Biochemist: The target is the bacterial putative truncated conjugal transfer protein TraF: MRVALLFLLATFPFVANASADSGRYWGIFVFESTCTACVAIANQVHDFSERTGIEVQAVSRDGKPLITWNSNWTPDRNGTLWRLGVRPEDPTPQVFIMDTTDKKIHRISFGYSDIENLVNQFESIRSSAK

The starting minibinder is: SEIDRLDGMSDDELSDVMVRLLNASRGASPEAKALIGEVILLLIEMADVEGAPEDEEVTMSDEEITAKAKETMEEKRRVKAEEAQ

Computed backbone of the complex, before any changes:
Amino acid sequence: MRVALLFLLATFPFVANASADSGRYWGIFVFESTCTACVAIANQVHDFSERTGIEVQAVSRDGKPLITWNSNWTPDRNGTLWRLGVRPEDPTPQVFIMDTTDKKIHRISFGYSDIENLVNQFESIRSSAK
Amino acid sequence: SEIDRLDGMSDDELSDVMVRLLNASRGASPEAKALIGEVILLLIEMADVEGAPEDEEVTMSDEEITAKAKETMEEKRRVKAEEAQ
Repeated sequence: MRVALLFLLATFPFVANASADSGRYWGIFVFESTCTACVAIANQVHDFSERTGIEVQAVSRDGKPLITWNSNWTPDRNGTLWRLGVRPEDPTPQVFIMDTTDKKIHRISFGYSDIENLVNQFESIRSSAK
Repeated sequence: SEIDRLDGMSDDELSDVMVRLLNASRGASPEAKALIGEVILLLIEMADVEGAPEDEEVTMSDEEITAKAKETMEEKRRVKAEEAQ
């Protein structure tokens, strides 16, 4: 009766997938504190992070917290949003995935997006990253 | 090309630093996570940003977004209330 041990090793794709993705991809969530769509997307981004294992860093364009996301965030310091190509007049929210292997940055949301779309965009990135 | 080791890293060196920072962030306090995140953001180069903003599903109306925002705030309040019990 060694089938259970084999199944534990083979049936942990959930953990293996999270570990592989969390060691390669990093998420960036750009918001403003007064942005209604940012308030609306916050749980979708959080759920995306939990589902994929990708840690998400939030960056505030106005330097203030978001009522639905106010932990693990920074103000925009040192031209960070400029480096991401986010201009002051561009809409928020925006969500990016950085691939640390090739240092490419992929925008997966420009405005509001739900978790299904975020995951689909990420899966597309993953499929073409090989 | 030139000596820009002070300003730039090789692609492999940069990738290794970013991976080490991501690993350190997973075990860090919230304050340390924010600092590590800022360092990673500073290492980002101006690269071509991929993704087609107009290729996504038609954006929600302002009214639908507002309703979703209210739902999100209500869920956060509900979770806090459950934690207080």

Structural biologist: Every structure and every effect on binding here is a computed prediction, not a measurement.

Biochemist: Would p.Arg26Thr in the binder tighten or loosen its grip on the target?

Structural biologist: Loosen it, by prediction. Arg26, in helix 2, hydrogen-bonds to the backbone of target Ser22, whereas the threonine variant cannot be placed reliably. Perhaps a short, beta-branched residue suits this helical site poorly. The starting design remains the incumbent.

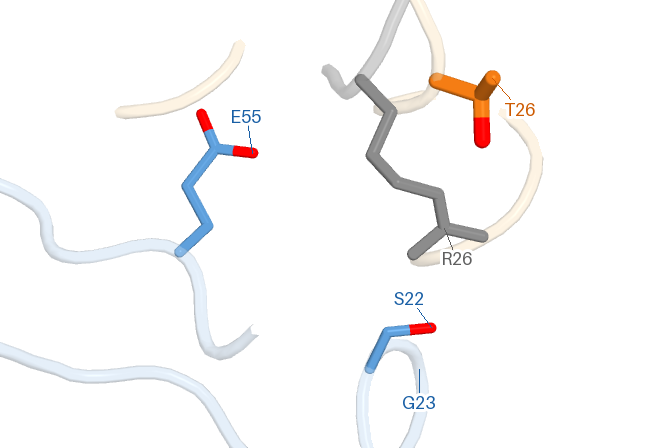
Binder p.Arg26Thr, with the old side chain gray, the new one orange, and target Ser22, Gly23 and Glu55 blue. Throughout, dashed lines are the polar contacts of just the one model drawn; only those that persist from model to model count as bonds in the text.

Biochemist: Does p.Leu41His with p.Ile44Leu make the binder stick better?

Structural biologist: No, predicted binding is worse, so neither stays. In helix 3, Leu41 rests against target Trp26, Ile28 and Thr80, and Ile44 against target Met98 and Ile105. The variant's placement is uncertain. Polar histidine may suit this largely hydrophobic patch badly, but the swaps are not tested separately.

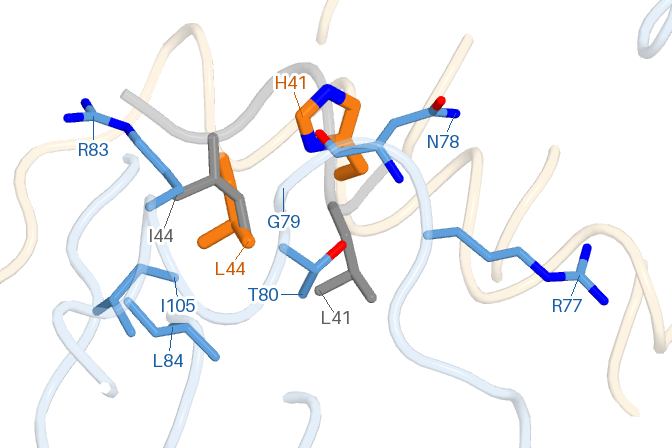
Binder p.Leu41His and p.Ile44Leu, with target Thr80, Arg83, Leu84 and Ile105.

Biochemist: What is the net effect of p.Leu22Ile with p.Ala47Met?

Structural biologist: A predicted gain, making this the incumbent. Ile22 keeps leucine's contact with target Trp26 and adds Gly23. In the loop, Ala47 has no lasting partner, while Met47 reaches target Met98 and Lys103. Binder Asp12 also gains a salt bridge to that lysine, and Val19 meets target Gly23 and Thr100, though some other packing goes. A better hydrophobic fit at either swapped site could be responsible.

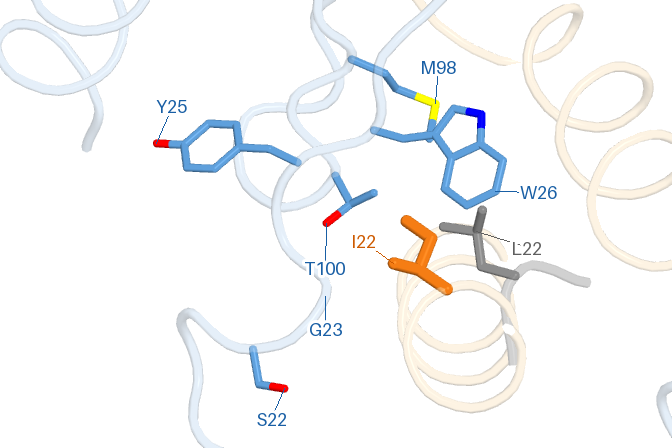
Binder p.Leu22Ile, with target Gly23, Trp26, Met98 and Thr100.

Biochemist: Would p.Arg26His with p.Lys76Ala tighten or loosen the grip?

Structural biologist: Likely neither, as modelled, so the incumbent stays. Its Arg26 only grazes the target, and His26 merely brushes target Glu55. In helix 4, Ala76 gives up lysine's hydrogen bond to target Asn43 and its packing against Thr68, suggesting that these contribute little.

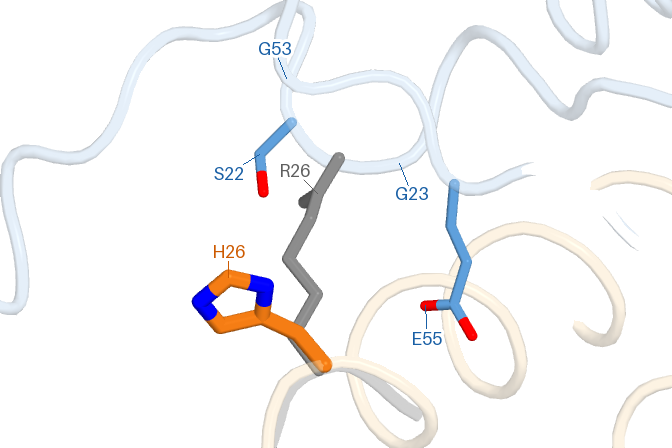
Binder p.Arg26His, with target Ser22, Gly23, Gly53 and Glu55.

Biochemist: Does p.Asp12Leu with p.Arg26Tyr improve binding?

Structural biologist: No, predicted binding stays roughly where it is, and neither is kept. Uncharged Leu12 loses the salt bridge to target Lys103, and Tyr26 only skims target Glu55. Binder Met47 gains packing against target Lys104 and Ile105, so the bridge may be either dispensable or compensated for.

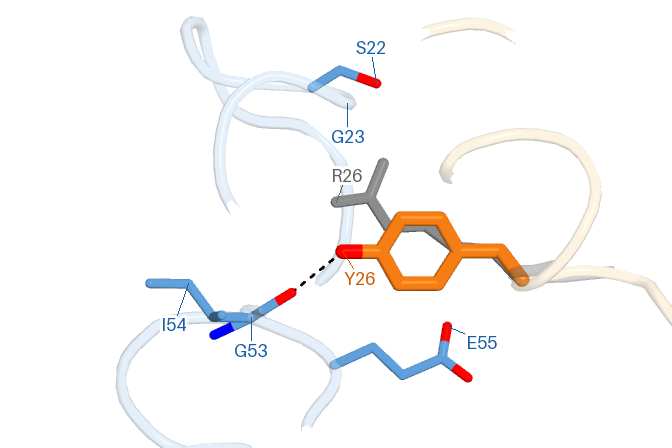
Binder p.Arg26Tyr, with target Ser22, Gly23, Gly53 and Glu55.

Biochemist: What is the net result of p.Ile22Leu with p.Glu45Ala?

Structural biologist: A large predicted loss, so the incumbent holds. Leu22 keeps target Trp26 but loses Gly23, as do binder Val19 and Asn23. In helix 3, Ala45 still touches target Arg83 and hydrogen-bonds to it through the backbone, but cannot form glutamate's salt bridge. Both the lost charge pairing and the looser seating of helix 2 may matter.

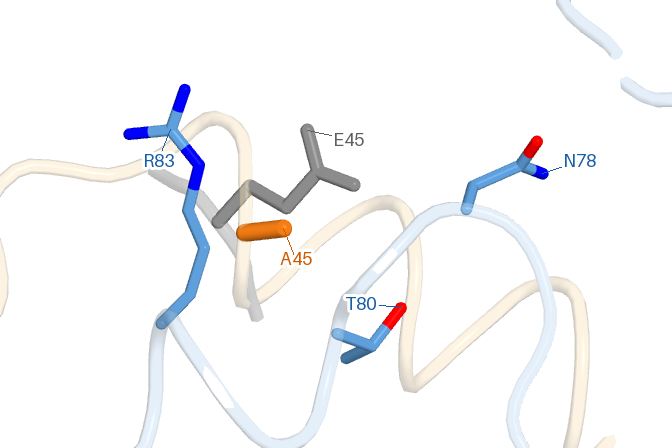
Binder p.Glu45Ala, with target Asn78, Thr80 and Arg83.

Biochemist: Would p.Leu43Ile with p.Asp48Pro strengthen or weaken the hold?

Structural biologist: Weaken it, the prediction says, and both are dropped. Position 43 makes no persistent contact either way. Loop residue Pro48, unlike aspartate, forms a backbone hydrogen bond with target Ile105, and nearby loop contacts grow while binder Val19 leaves target Thr100. The contacts do not readily explain the loss.

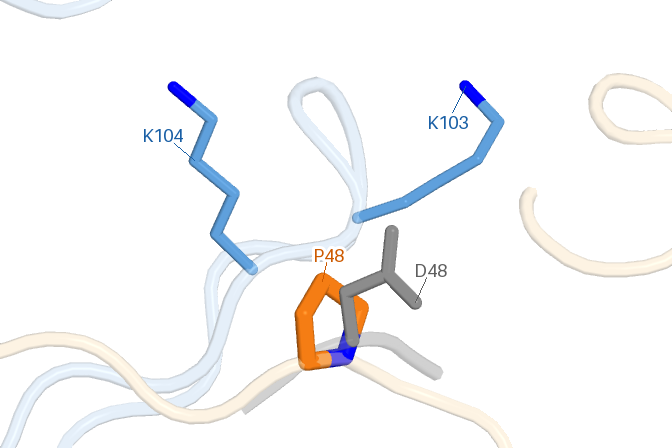
Binder p.Asp48Pro, with target Lys103 and Lys104.

Biochemist: Does the binder stick better with p.Ile22Met and p.Glu50Lys?

Structural biologist: No, computed binding worsens, leaving the incumbent in place. Met22 keeps target Trp26 but trades Gly23 for Thr100. Loop residue Lys50 retains backbone pairing with target Ile105 and adds Arg107, but loses glutamate's salt bridge to Lys104. Binder Asp12 loses its bridge too. Neighbouring positive charges, a poorer fit at position 22, or both could account for it.

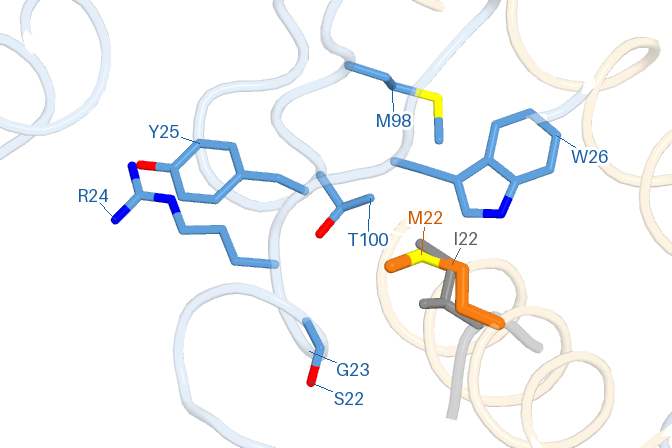
Binder p.Ile22Met, with target Gly23, Trp26 and Thr100.

Biochemist: What do p.Val39Phe and p.Ile40Phe do to binding overall?

Structural biologist: They give a predicted net loss and are discarded. In helix 3, position 39 has no stable partner before or after. Phe40 extends isoleucine's contact with target Trp26 to Met98 and Thr100, but binder Met18 and Val19, respectively, lose those same partners. The ring may be crowding helix 2.

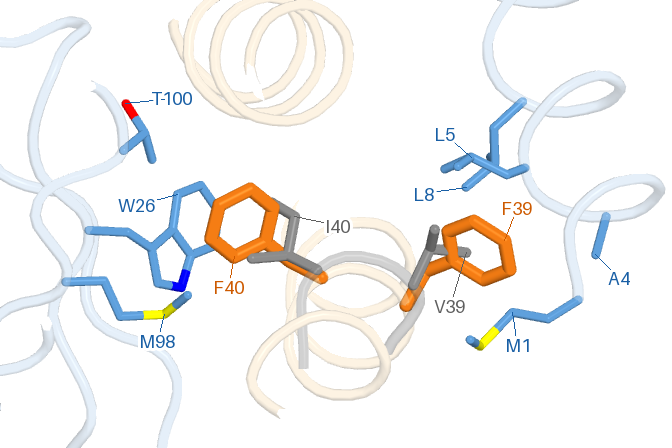
Binder p.Val39Phe and p.Ile40Phe, with target Leu5, Leu8, Trp26, Met98 and Thr100.

Biochemist: Would p.Ser15Asn with p.Leu21Ile tighten or loosen the grip?

Structural biologist: Loosen it, in the model, so neither helix 2 swap is kept. Asn15 preserves serine's hydrogen bond to the backbone of target Thr100, and position 21 has no consistent contact either way. However, binder Met18 comes off target Met98 and Thr100, and Asp11 off target Lys103. Extra bulk or altered branching may unsettle the helix.

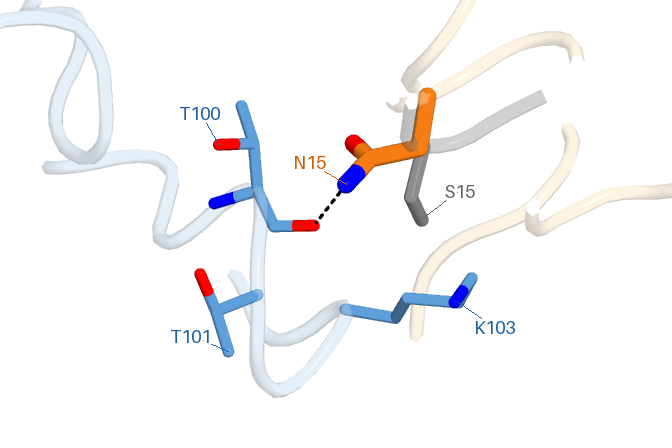
Binder p.Ser15Asn, with target Thr100, Thr101 and Lys103.

Biochemist: Does p.Ile40Met with p.Thr72Ser help the binder stick?

Structural biologist: No, expected binding is about the same, and the incumbent stands. Met40 keeps target Trp26 and adds Met98, its flexible chain perhaps fitting more easily than a ring. In helix 4, Ser72 keeps threonine's hydrogen bond to the backbone of target Ala40 and adds Val39, but loses Thr68. These exchanges may balance out.

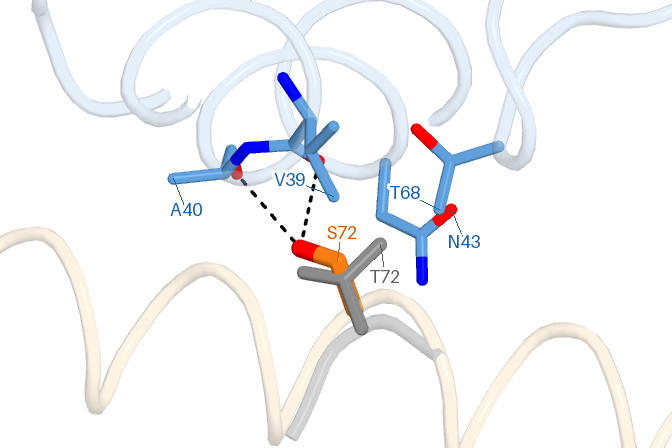
Binder p.Thr72Ser, with target Val39, Ala40, Asn43 and Thr68.

Biochemist: What is the net effect of p.Asp48Ala?

Structural biologist: Essentially none is predicted, so Asp48 stays. The aspartate has no regular target partner, and alanine only brushes target Arg83. Binder Pro53 gains packing against target Arg107 without evident benefit.

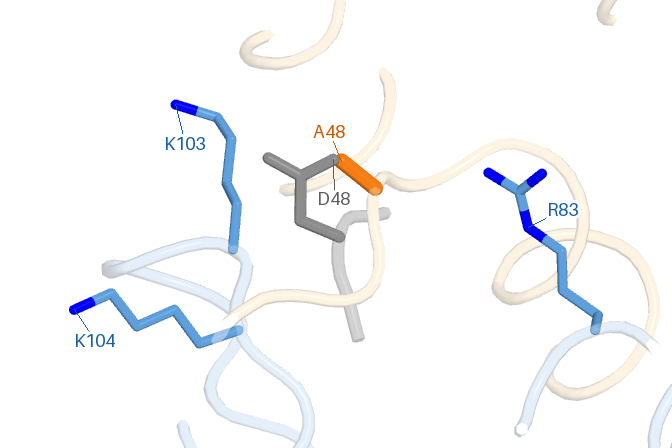
Binder p.Asp48Ala, with target Arg83, Lys103 and Lys104.

Biochemist: Would p.Asp48Ser make the grip tighter or looser?

Structural biologist: Probably neither, by prediction, and the incumbent is unchanged. Serine makes only glancing contact with target Arg83 and Lys103. Together with alanine, it suggests that the charge at this loop position matters little.

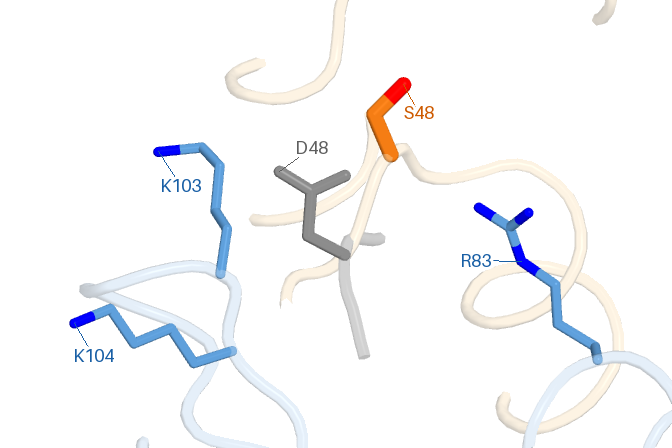
Binder p.Asp48Ser, with target Arg83, Lys103 and Lys104.

Biochemist: Does p.Thr66Leu make the binder stick better?

Structural biologist: Yes, predicted binding improves, and this becomes the incumbent. Both threonine and leucine, in helix 4, scarcely reach target Thr36, so local contacts do not explain it. Elsewhere, the backbone of binder Ala34 gains a hydrogen bond to target Asn72. Leucine's stronger preference for helices might help indirectly.

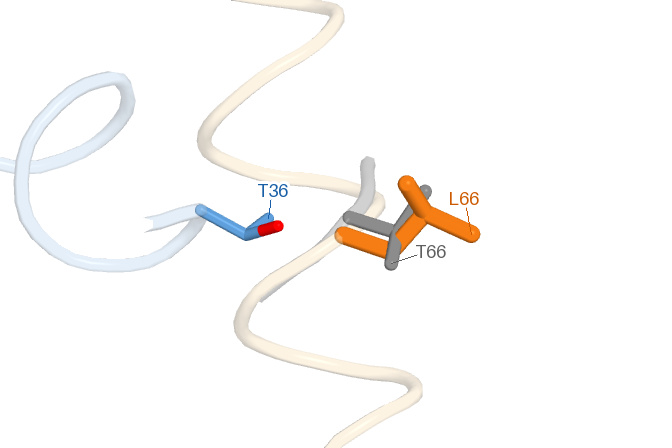
Binder p.Thr66Leu, with target Thr36.

Biochemist: What is the net change with p.Ala52Leu and p.Pro53Val?

Structural biologist: A computed gain, and both are carried forward. The old loop residues hardly meet the target. Leu52 now lies against target Arg83, Leu84 and Ile105, while Val53 packs against that arginine and pairs with its backbone. The binder shifts, with Met60 leaving target Tyr112 and Ile65 leaving target Thr36 and Ala37. Leucine adds hydrophobic surface and valine offers the backbone NH that proline lacks, so either may contribute.

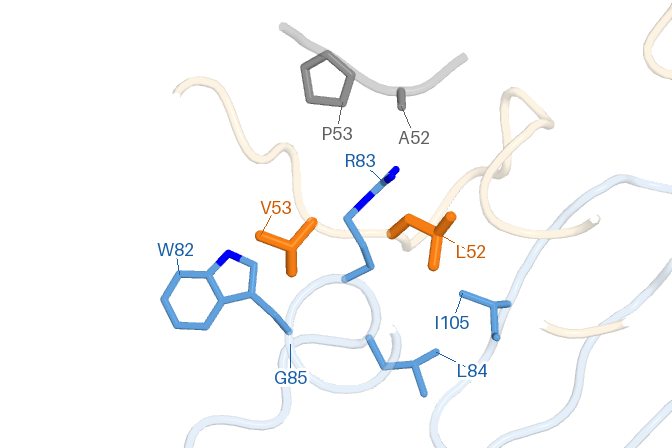
Binder p.Ala52Leu and p.Pro53Val, with the old binder overlaid on the new pose beside target Arg83, Leu84 and Ile105.

Biochemist: Would p.Pro30Ala with p.Thr59Ser tighten or loosen the grip?

Structural biologist: Likely neither, as modelled, so they are not adopted. Position 30, in helix 3, only skims target Ser71 and Asn72 with either residue, and loop position 59 finds no lasting partner. Binder Glu45 loses its bond to the backbone of target Thr80, and Val53 its packing against target Arg83, at no apparent cost.

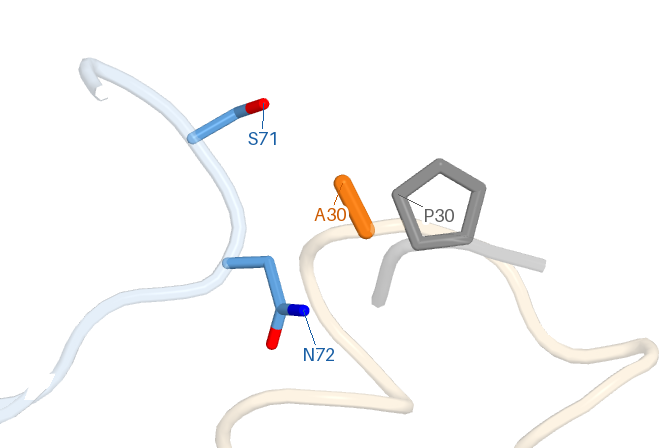
Binder p.Pro30Ala, with the old binder overlaid on the new pose beside target Ser71 and Asn72.

Biochemist: Which design comes out best overall?

Structural biologist: The one carrying p.Leu22Ile, p.Ala47Met, p.Ala52Leu, p.Pro53Val and p.Thr66Leu. Its interface is confidently modelled, and its predicted binding is far better than the starting design's: SEIDRLDGMSDDELSDVMVRLINASRGASPEAKALIGEVILLLIEMMDVEGLVEDEEVTMSDEEILAKAKETMEEKRRVKAEEAQ

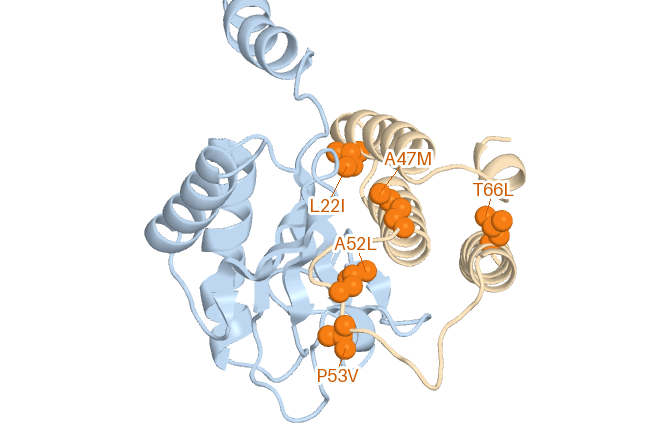
The final complex, with the target pale blue, the binder pale orange, and side chains that differ from the start as orange spheres.

Biochemist: What does this target want from a binder?

Structural biologist: The predictions favor a hydrophobic face on helices 2 and 3, where binder Met18, Val19, Ile22, Ile40, Leu41 and Ile44 cover the patch around target Gly23, Trp26, Met98 and Thr100. At its edges, they favor acidic partners for the target's basic residues: binder Glu45 by Arg83, Glu50 by Lys104 and the untested Glu38 by Arg77. Small, polar Ser15 bonds to the backbone of target Thr100.

In the binder's loop, they favor sizeable hydrophobic side chains at 47 and 52, with the backbone at 50 and 53 free to pair with the target's. Leucine is preferred at 66, for unclear reasons, while 30, 48 and 59 accept small residues without benefit.

They argue against threonine at binder position 26 and, most strongly, against combining leucine at 22 with alanine at 45. Histidine at 41, lysine at 50, phenylalanines at 39 and 40, proline at 48 and asparagine at 15 also look best avoided, though each appears only alongside another swap and cannot be blamed alone.